# Changing a nanobody against an Immunity 22 family protein

The target is an Immunity 22 family protein from Eubacteriales: MGRNCVEIFDFWCNDRESNDPYGTEFKVRVCSNGEDNYGESEEEYVGTGSWMCGIEEVRNFVGQLDEMNHLQGKHAEIKDVSYGGRLCFDLDRMGHVQVSGTLFGVYGIQSLKFEFTGDQTALGPFLDGLRECLRG

The starting nanobody, numbered sequentially rather than by an antibody scheme: QVQLVESGGGLVQAGGSLRLSCAASGSIAYAKLVGWYRQAPGKQRELVAAIFGAGDIDYADSVKGRFTLSRDNAKNTVYLQMNSLKPEDTAVYYCNVKLAGTYWGQGTQVTVSS

Computed backbone of the complex, before any changes:
Amino acid sequence: MGRNCVEIFDFWCNDRESNDPYGTEFKVRVCSNGEDNYGESEEEYVGTGSWMCGIEEVRNFVGQLDEMNHLQGKHAEIKDVSYGGRLCFDLDRMGHVQVSGTLFGVYGIQSLKFEFTGDQTALGPFLDGLRECLRG
Amino acid sequence: QVQLVESGGGLVQAGGSLRLSCAASGSIAYAKLVGWYRQAPGKQRELVAAIFGAGDIDYADSVKGRFTLSRDNAKNTVYLQMNSLKPEDTAVYYCNVKLAGTYWGQGTQVTVSS
């Protein structure tokens, strides 16, 4: 049973009031089932990527997700500066949340490029989890 | 366990140059970040320059055009060439390497006199 998923975990920040643009680290896990337009799955991919960025980039990402959750924005993105990973959320014209990007593993050797439709009911809990990471 | 040993700090006149070196006890070739931070008395530690795992290099705006970050992976060493030094550059300079864990050097003092 493969369901599409995205998860942020192992969140760490050296100083949430710091101006260190690279002092925040976390991991991103995605599960993509390769589902076609008719709901048939051809394959499953699961990957974990490393993120490094500043705490302000996380705050900006949270703000973009919040705007999407209130239908005031259509795009949210957070980039990994260490290996060039990307995690993007886009609200399409049908109101679905598209999740896309690229993960890079430790040392930047392994990678996973992904795109899938996310569960719209999971956006709020995902956003709340990120707010908890920032509150720490 | 990676140990970092900085060298090359010291006292220099404004407009002068220094080259900092940081020798790592192990490979830094695929590190998430290899670079330098600095901390002046009473201020927060701030980024000076970093090389990322993807190969991009970032410099603090205050040092762009004056400082050059480089590395020699065969020697597991990172260098900071500091030119056109100003009194505002006075700080303790710390080597930083991020692998799975985060490692810091002991710091080397750079003092720029007017």

All structures and binding effects here are computed predictions, not experimental findings.

Step 1. Problem: Binder Lys98, in the CDR3 loop, hydrogen-bonds to the backbone of target Tyr22 and rests against target Met52. Would swapping in K98R improve predicted binding? Solution: Yes, and the variant becomes the parent, the design that further changes build on. Arg98 keeps both contacts and adds salt bridges to target Asp20 and Glu25, probably because its broad, charged tip can engage several partners at once.

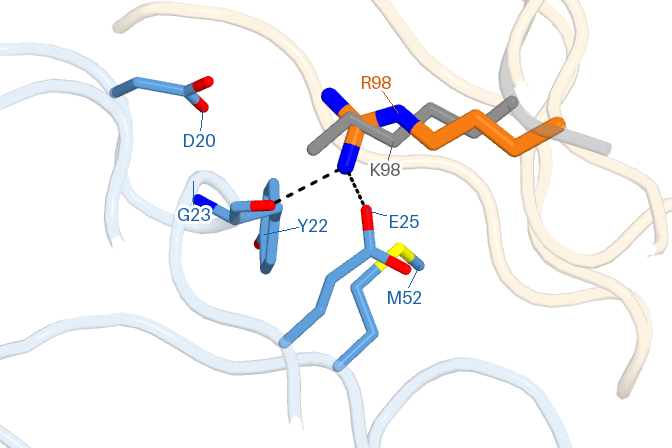
K98R, with the old side chain in gray, the new one in orange, and target Asp20, Tyr22, Glu25 and Met52 in blue. The close-ups each come from a single predicted structure, whose polar contacts are dashed; the discussion ignores those that don't recur across predictions.

Step 2. Problem: A29V, A54I and R98H alter that arginine, Ala29 in CDR1, which has no steady contact, and Ala54 in CDR2, which meets target Ser82 and Tyr83. On a budget reserved for predicted gains, does this trio qualify? Solution: It doesn't; modelled binding goes down. Val29 and Ile54 behave like the alanines, while His98 trades both salt bridges and the backbone bond for a hydrogen bond to target Glu25. The shorter, mostly neutral histidine is the likely cause, though it is not tested alone.

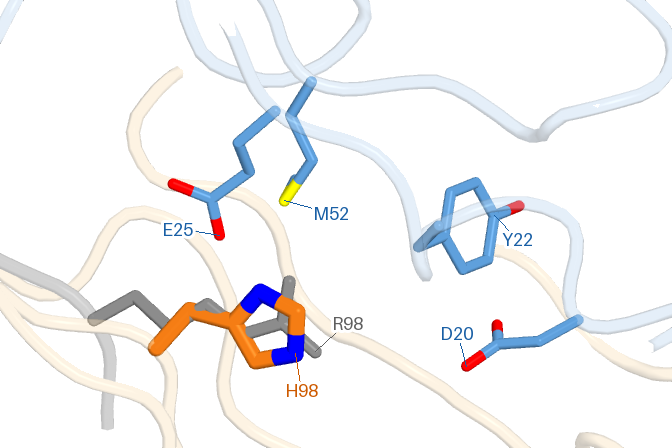
R98H beside target Asp20, Tyr22, Glu25 and Met52.

Step 3. Problem: In CDR1, Tyr30 touches target Tyr83 and Tyr107, while Lys32 pairs with target Glu25 and contacts Ser82 and Tyr83. Binder Ala54 shares a backbone hydrogen bond with that serine. What is the predicted outcome of Y30F, K32N and A54N? Solution: A large reduction. The nanobody can no longer be placed reliably on the target. Losing the lysine's charge may contribute, but there are no new contacts to inspect.

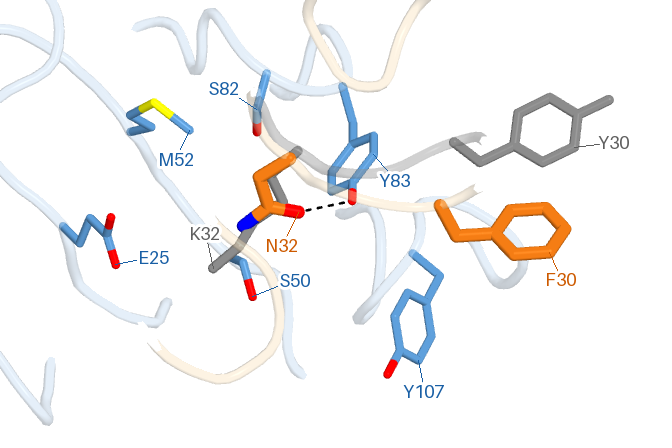
K32N and Y30F near target Glu25, Ser82, Tyr83 and Tyr107.

Step 4. Problem: Binder Phe52, in CDR2, sits on target Tyr22, Met52 and Val81. Is there any predicted penalty from F52I? Solution: None; it's a bonus, and the change is kept. Ile52 touches target Tyr22, Met52 and Ser82, and binder Leu33 and Arg98 now lean on that tyrosine too, although binder Gly53 loses a backbone bond. A smaller hydrophobic side chain may let its neighbours settle closer.

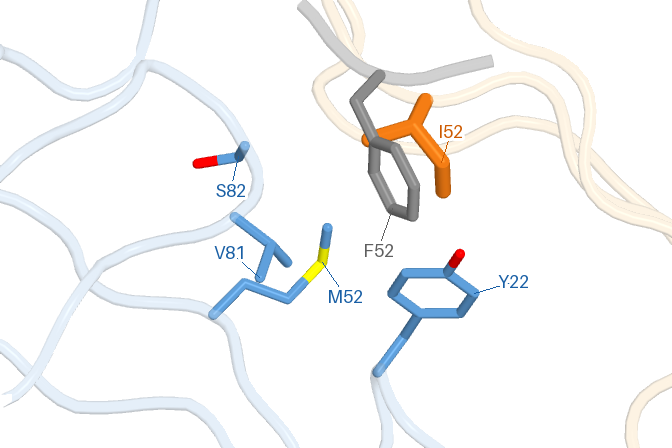
F52I with target Tyr22, Met52, Val81 and Ser82.

Step 5. Problem: Thr102, in CDR3, hydrogen-bonds to target Glu25. Is the T102R variant expected to hold on as well as the parent? Solution: Yes, and even better, so it becomes the new parent. Arg102 forms a salt bridge with target Glu25 and lies against target Trp12. A long, positive side chain seems well suited to an acid beside an aromatic ring.

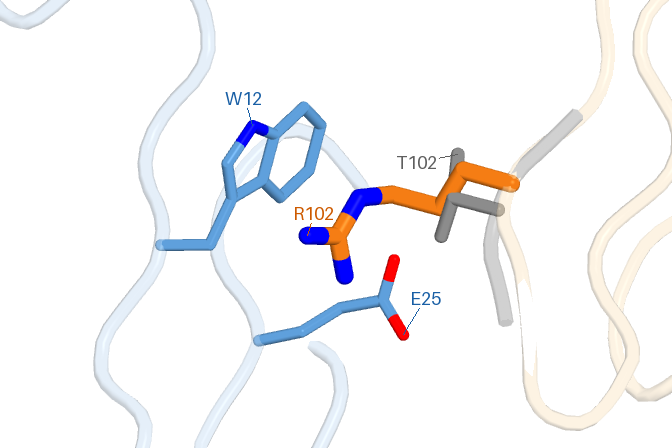
T102R beside target Trp12 and Glu25.

Step 6. Problem: Binder Tyr30 now touches target Tyr107 and Ile109, while binder Lys32 and Arg102 both pair with target Glu25. Would trading the parent for Y30I, K32A and R102Y improve predicted binding? Solution: No, it's a large setback. Ile30 still meets target Tyr107, Ala32 touches target Met52, and Tyr102 bonds to the backbone of target Tyr22. Both salt bridges are gone, which plausibly explains the drop without singling out one change.

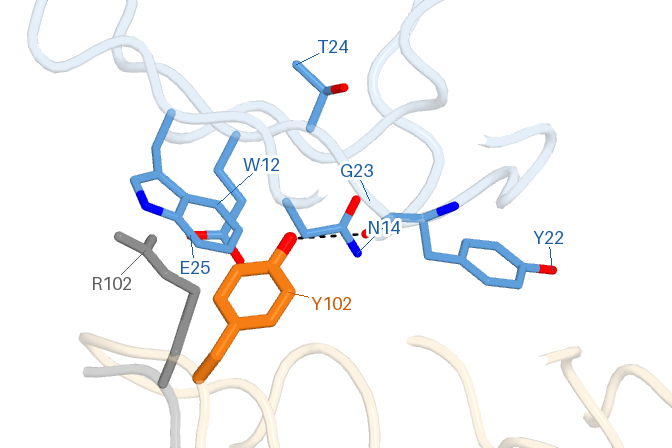
R102Y among target Trp12, Asn14, Tyr22 and Glu25.

Step 7. Problem: Binder Arg102 engages target Trp12 and Glu25. If only predicted improvements earn a place, does R102L qualify? Solution: It doesn't; computed binding falls. Leucine still reaches the tryptophan but loses the glutamate, suggesting that hydrophobic contact alone cannot replace the charge pair.

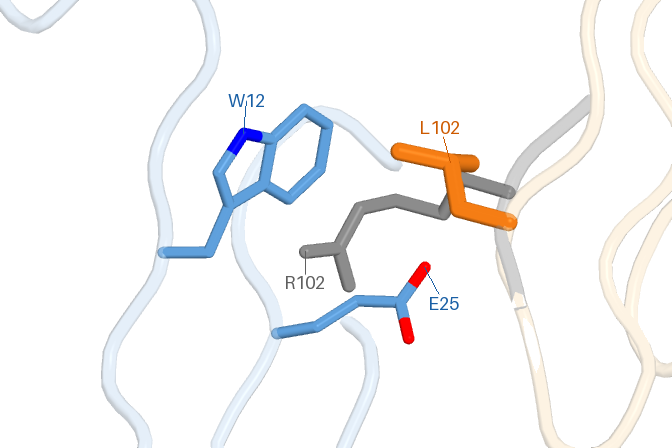
R102L with target Trp12 and Glu25.

Step 8. Problem: Gly101, in CDR3, makes no lasting contact with the target. What does G101R do to modelled binding? Solution: It reduces it sharply. Arg101 finds no steady partner. New contacts appear around target Val106 and Tyr107, but binder Lys32 loses its salt bridge and binder Arg98 lets go of target Tyr22. Glycine may permit a loop shape that arginine disrupts.

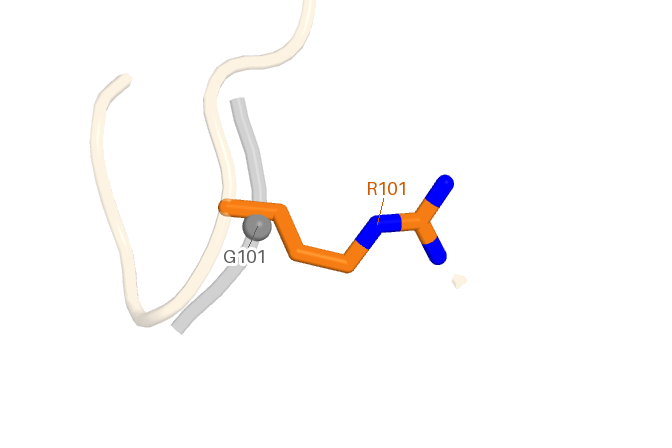
G101R, with no target residue near enough to draw.

Step 9. Problem: Binder Tyr30 rests on target Tyr107 and Ile109. Does Y30N carry a predicted penalty? Solution: None, and no bonus either, so the parent stays. Asn30 touches only the tyrosine, which suggests that a large ring is dispensable here.

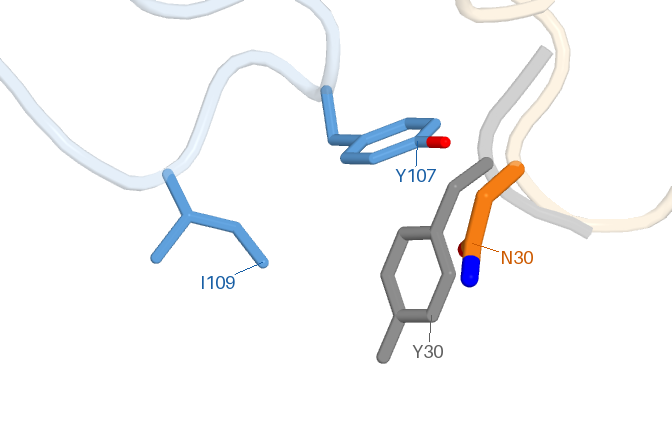
Y30N near target Tyr107 and Ile109.

Step 10. Problem: Leu99, in CDR3, also contacts target Tyr107. Does the L99I variant hold on as well in the model? Solution: Yes, about as well, and the parent is retained. Ile99 makes the same contact, as one might expect from a hydrophobic residue of equal size.

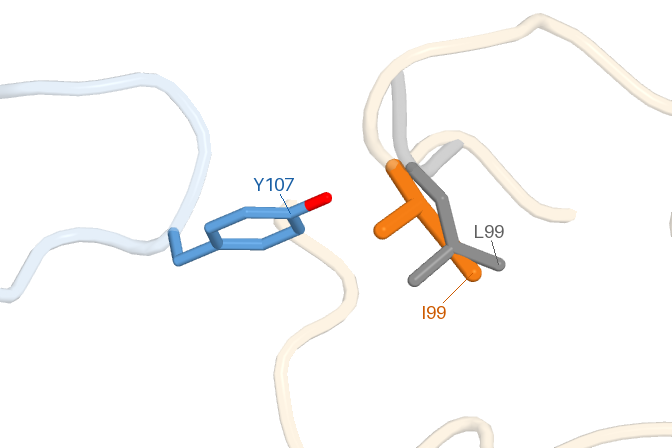
L99I beside target Tyr107.

Step 11. Problem: Binder Ile52 covers target Tyr22 and Met52. Would switching to I52G improve predicted binding? Solution: No, it's a major setback. Gly52 only grazes target Ser82. Binder Lys32 and Ala50 pick up contacts with the vacated patch, but apparently cannot make up for the missing hydrophobic side chain.

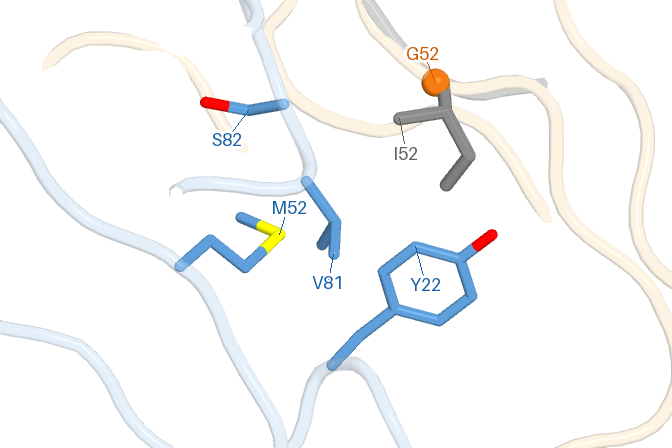
I52G with target Tyr22, Met52, Val81 and Ser82.

Step 12. Problem: Asp58, in CDR2, lies against target Tyr22 and hydrogen-bonds to it. With room only for predicted gains, does D58N make the cut? Solution: It doesn't; modelled binding is flat. Asn58 preserves both interactions, so the negative charge seems unnecessary.

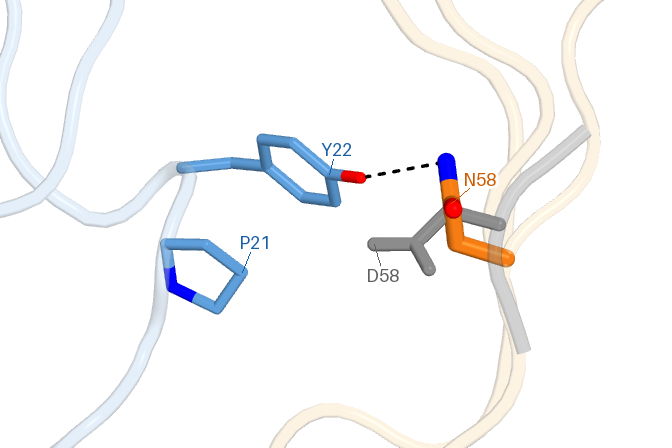
D58N near target Pro21 and Tyr22.

Step 13. Problem: Binder Arg98 now touches target Trp12, Tyr22 and Met52 and pairs with target Glu25. What is the computed outcome of R98T? Solution: A reduction. Thr98 scarcely reaches the glutamate, and binder Leu47, Leu99 and Arg102 also lose some contact. Threonine probably lacks both the length and the charge for this site.

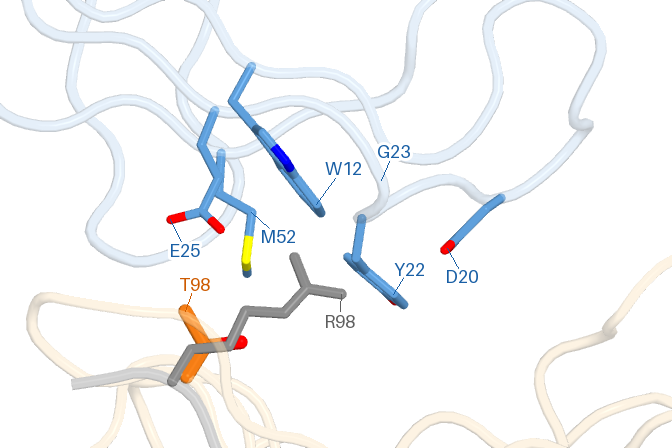
R98T among target Trp12, Asp20, Tyr22, Glu25 and Met52.

Step 14. Problem: Binder Tyr30 meets target Tyr107 and Ile109, binder Ile52 sits on target Tyr22 and Met52, and binder Gly53 brushes target Ser82 and Tyr83. Any predicted penalty from Y30F, I52F and G53L? Solution: Yes, a penalty. Phe30 and Leu53 both touch target Tyr107, while binder Leu99 loses it, and Phe52 keeps the isoleucine's partners. Undoing step 4 may contribute, as may crowding around Tyr107.

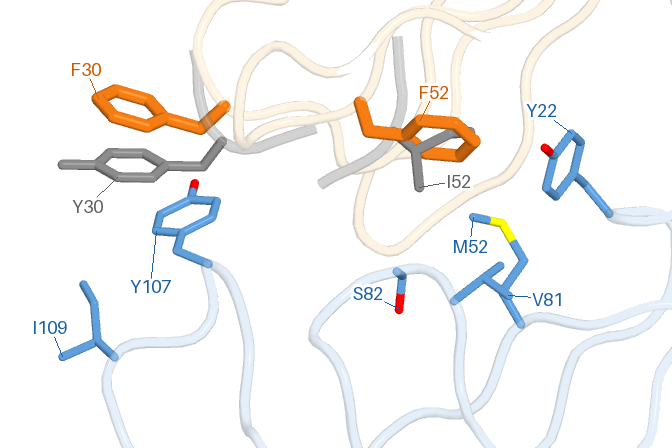
I52F and Y30F with target Tyr22, Met52, Tyr107 and Ile109.

Step 15. Problem: V34A, I52F and R102T alter Val34 in CDR1, which has no steady contact, along with Ile52 on the hydrophobic patch and Arg102 at target Trp12 and Glu25. Is this variant predicted to hold on as well as before? Solution: No, far less well. Ala34 stays out of contact, and CDR2 gains backbone bonds to target Ser82, but Thr102 only skims Glu25. Reversing two earlier gains probably outweighs those bonds, though the effect of V34A is unknown.

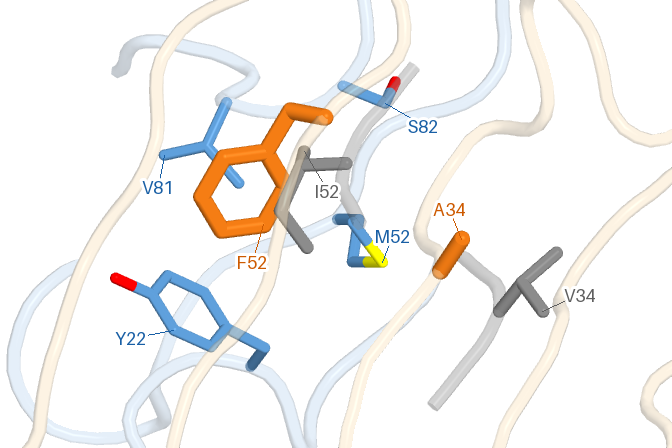
I52F and V34A, shown with target Tyr22, Met52, Val81 and Ser82.

Step 16. Problem: Binder Tyr30 touches target Tyr107 and Ile109, binder Ala54 grazes target Ser82 and Tyr83, and binder Asp58 bonds to target Tyr22. Would adopting Y30N, A54N and D58G improve predicted binding? Solution: Yes, and all three carry forward. Asn30 keeps target Tyr107, Gly58 nearly leaves target Tyr22, and Asn54 hydrogen-bonds to the backbones of target Val81 and Ser82. Those bonds are a plausible source of the gain, since Y30N alone is neutral, but A54N and D58G are not separated.

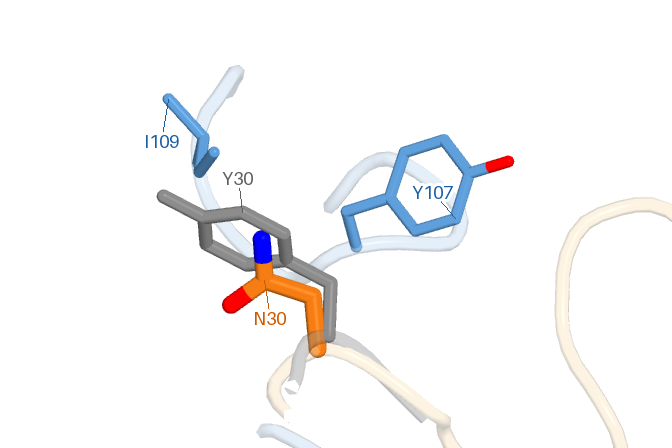
Y30N beside target Tyr107 and Ile109.

Step 17. Problem: Binder Asn30 contacts target Tyr107. If the budget covers only predicted improvements, does N30R qualify? Solution: It doesn't; computed binding stays level. Arg30 also reaches target Ile109, while framework contacts with target Asn14, Asp15 and Asp20 slip away, perhaps cancelling any benefit.

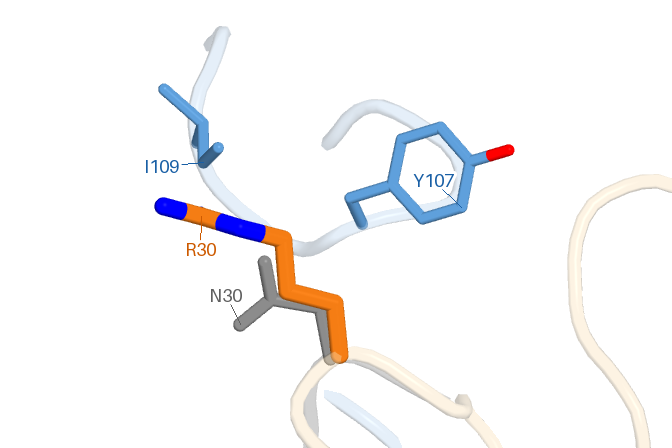
N30R near target Tyr107 and Ile109.

Step 18. Problem: In this parent, Arg98 engages target Trp12, Glu25 and the Tyr22 backbone. What is the expected effect of R98N on binding? Solution: A large reduction. Asn98 manages only a hydrogen bond to the glutamate. Binder Arg102 takes over the backbone bond, but that seems a poor substitute for a long, charged side chain at 98.

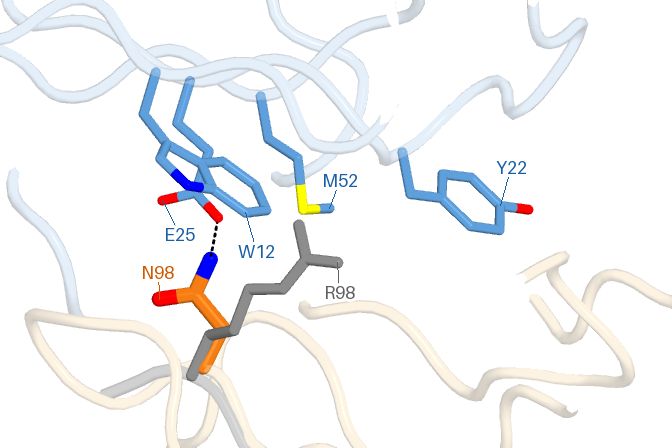
R98N with target Trp12, Tyr22, Glu25 and Met52.

The best design overall comes from step 16 and carries Y30N, F52I, A54N, D58G, K98R and T102R. It has a confidently modelled interface and is predicted to bind far better than the starting nanobody.

Its sequence is: QVQLVESGGGLVQAGGSLRLSCAASGSIANAKLVGWYRQAPGKQRELVAAIIGNGDIGYADSVKGRFTLSRDNAKNTVYLQMNSLKPEDTAVYYCNVRLAGRYWGQGTQVTVSS

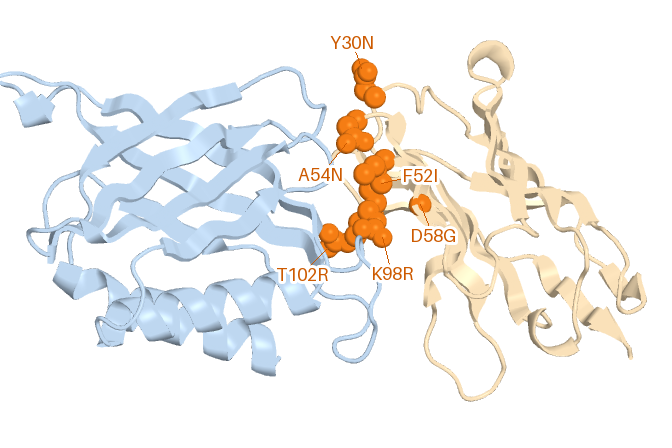
The final complex, with the target in pale blue, the binder in pale orange and side chains that differ from the start as orange spheres.

For this target, the predictions favor long, positive side chains around its Glu25 and Trp12. Arginine does best among the residues tried at binder positions 98 and 102, and it beats even lysine at 98, so shape probably matters alongside charge. Binder Lys32 pairs with the same glutamate and looks worth keeping, although it is never changed alone.

On the target's Tyr22 and Met52 patch, the predictions favor a medium-sized hydrophobic residue at binder position 52, with isoleucine ahead of phenylalanine and far ahead of glycine. Binder Leu33 and Leu47 also cover that tyrosine, and framework Tyr37 hydrogen-bonds to target Asp20. Binder Asn54, favored as part of a combination, supplies a polar partner for the target backbone at Val81 and Ser82. Binder positions 30 and 58 appear tolerant, and 99 accepts isoleucine. The changes to avoid, by these predictions, are neutral residues at 98 or 102, removing the side chain at 52, and replacing Gly101 with arginine, whose added charge finds no steady partner.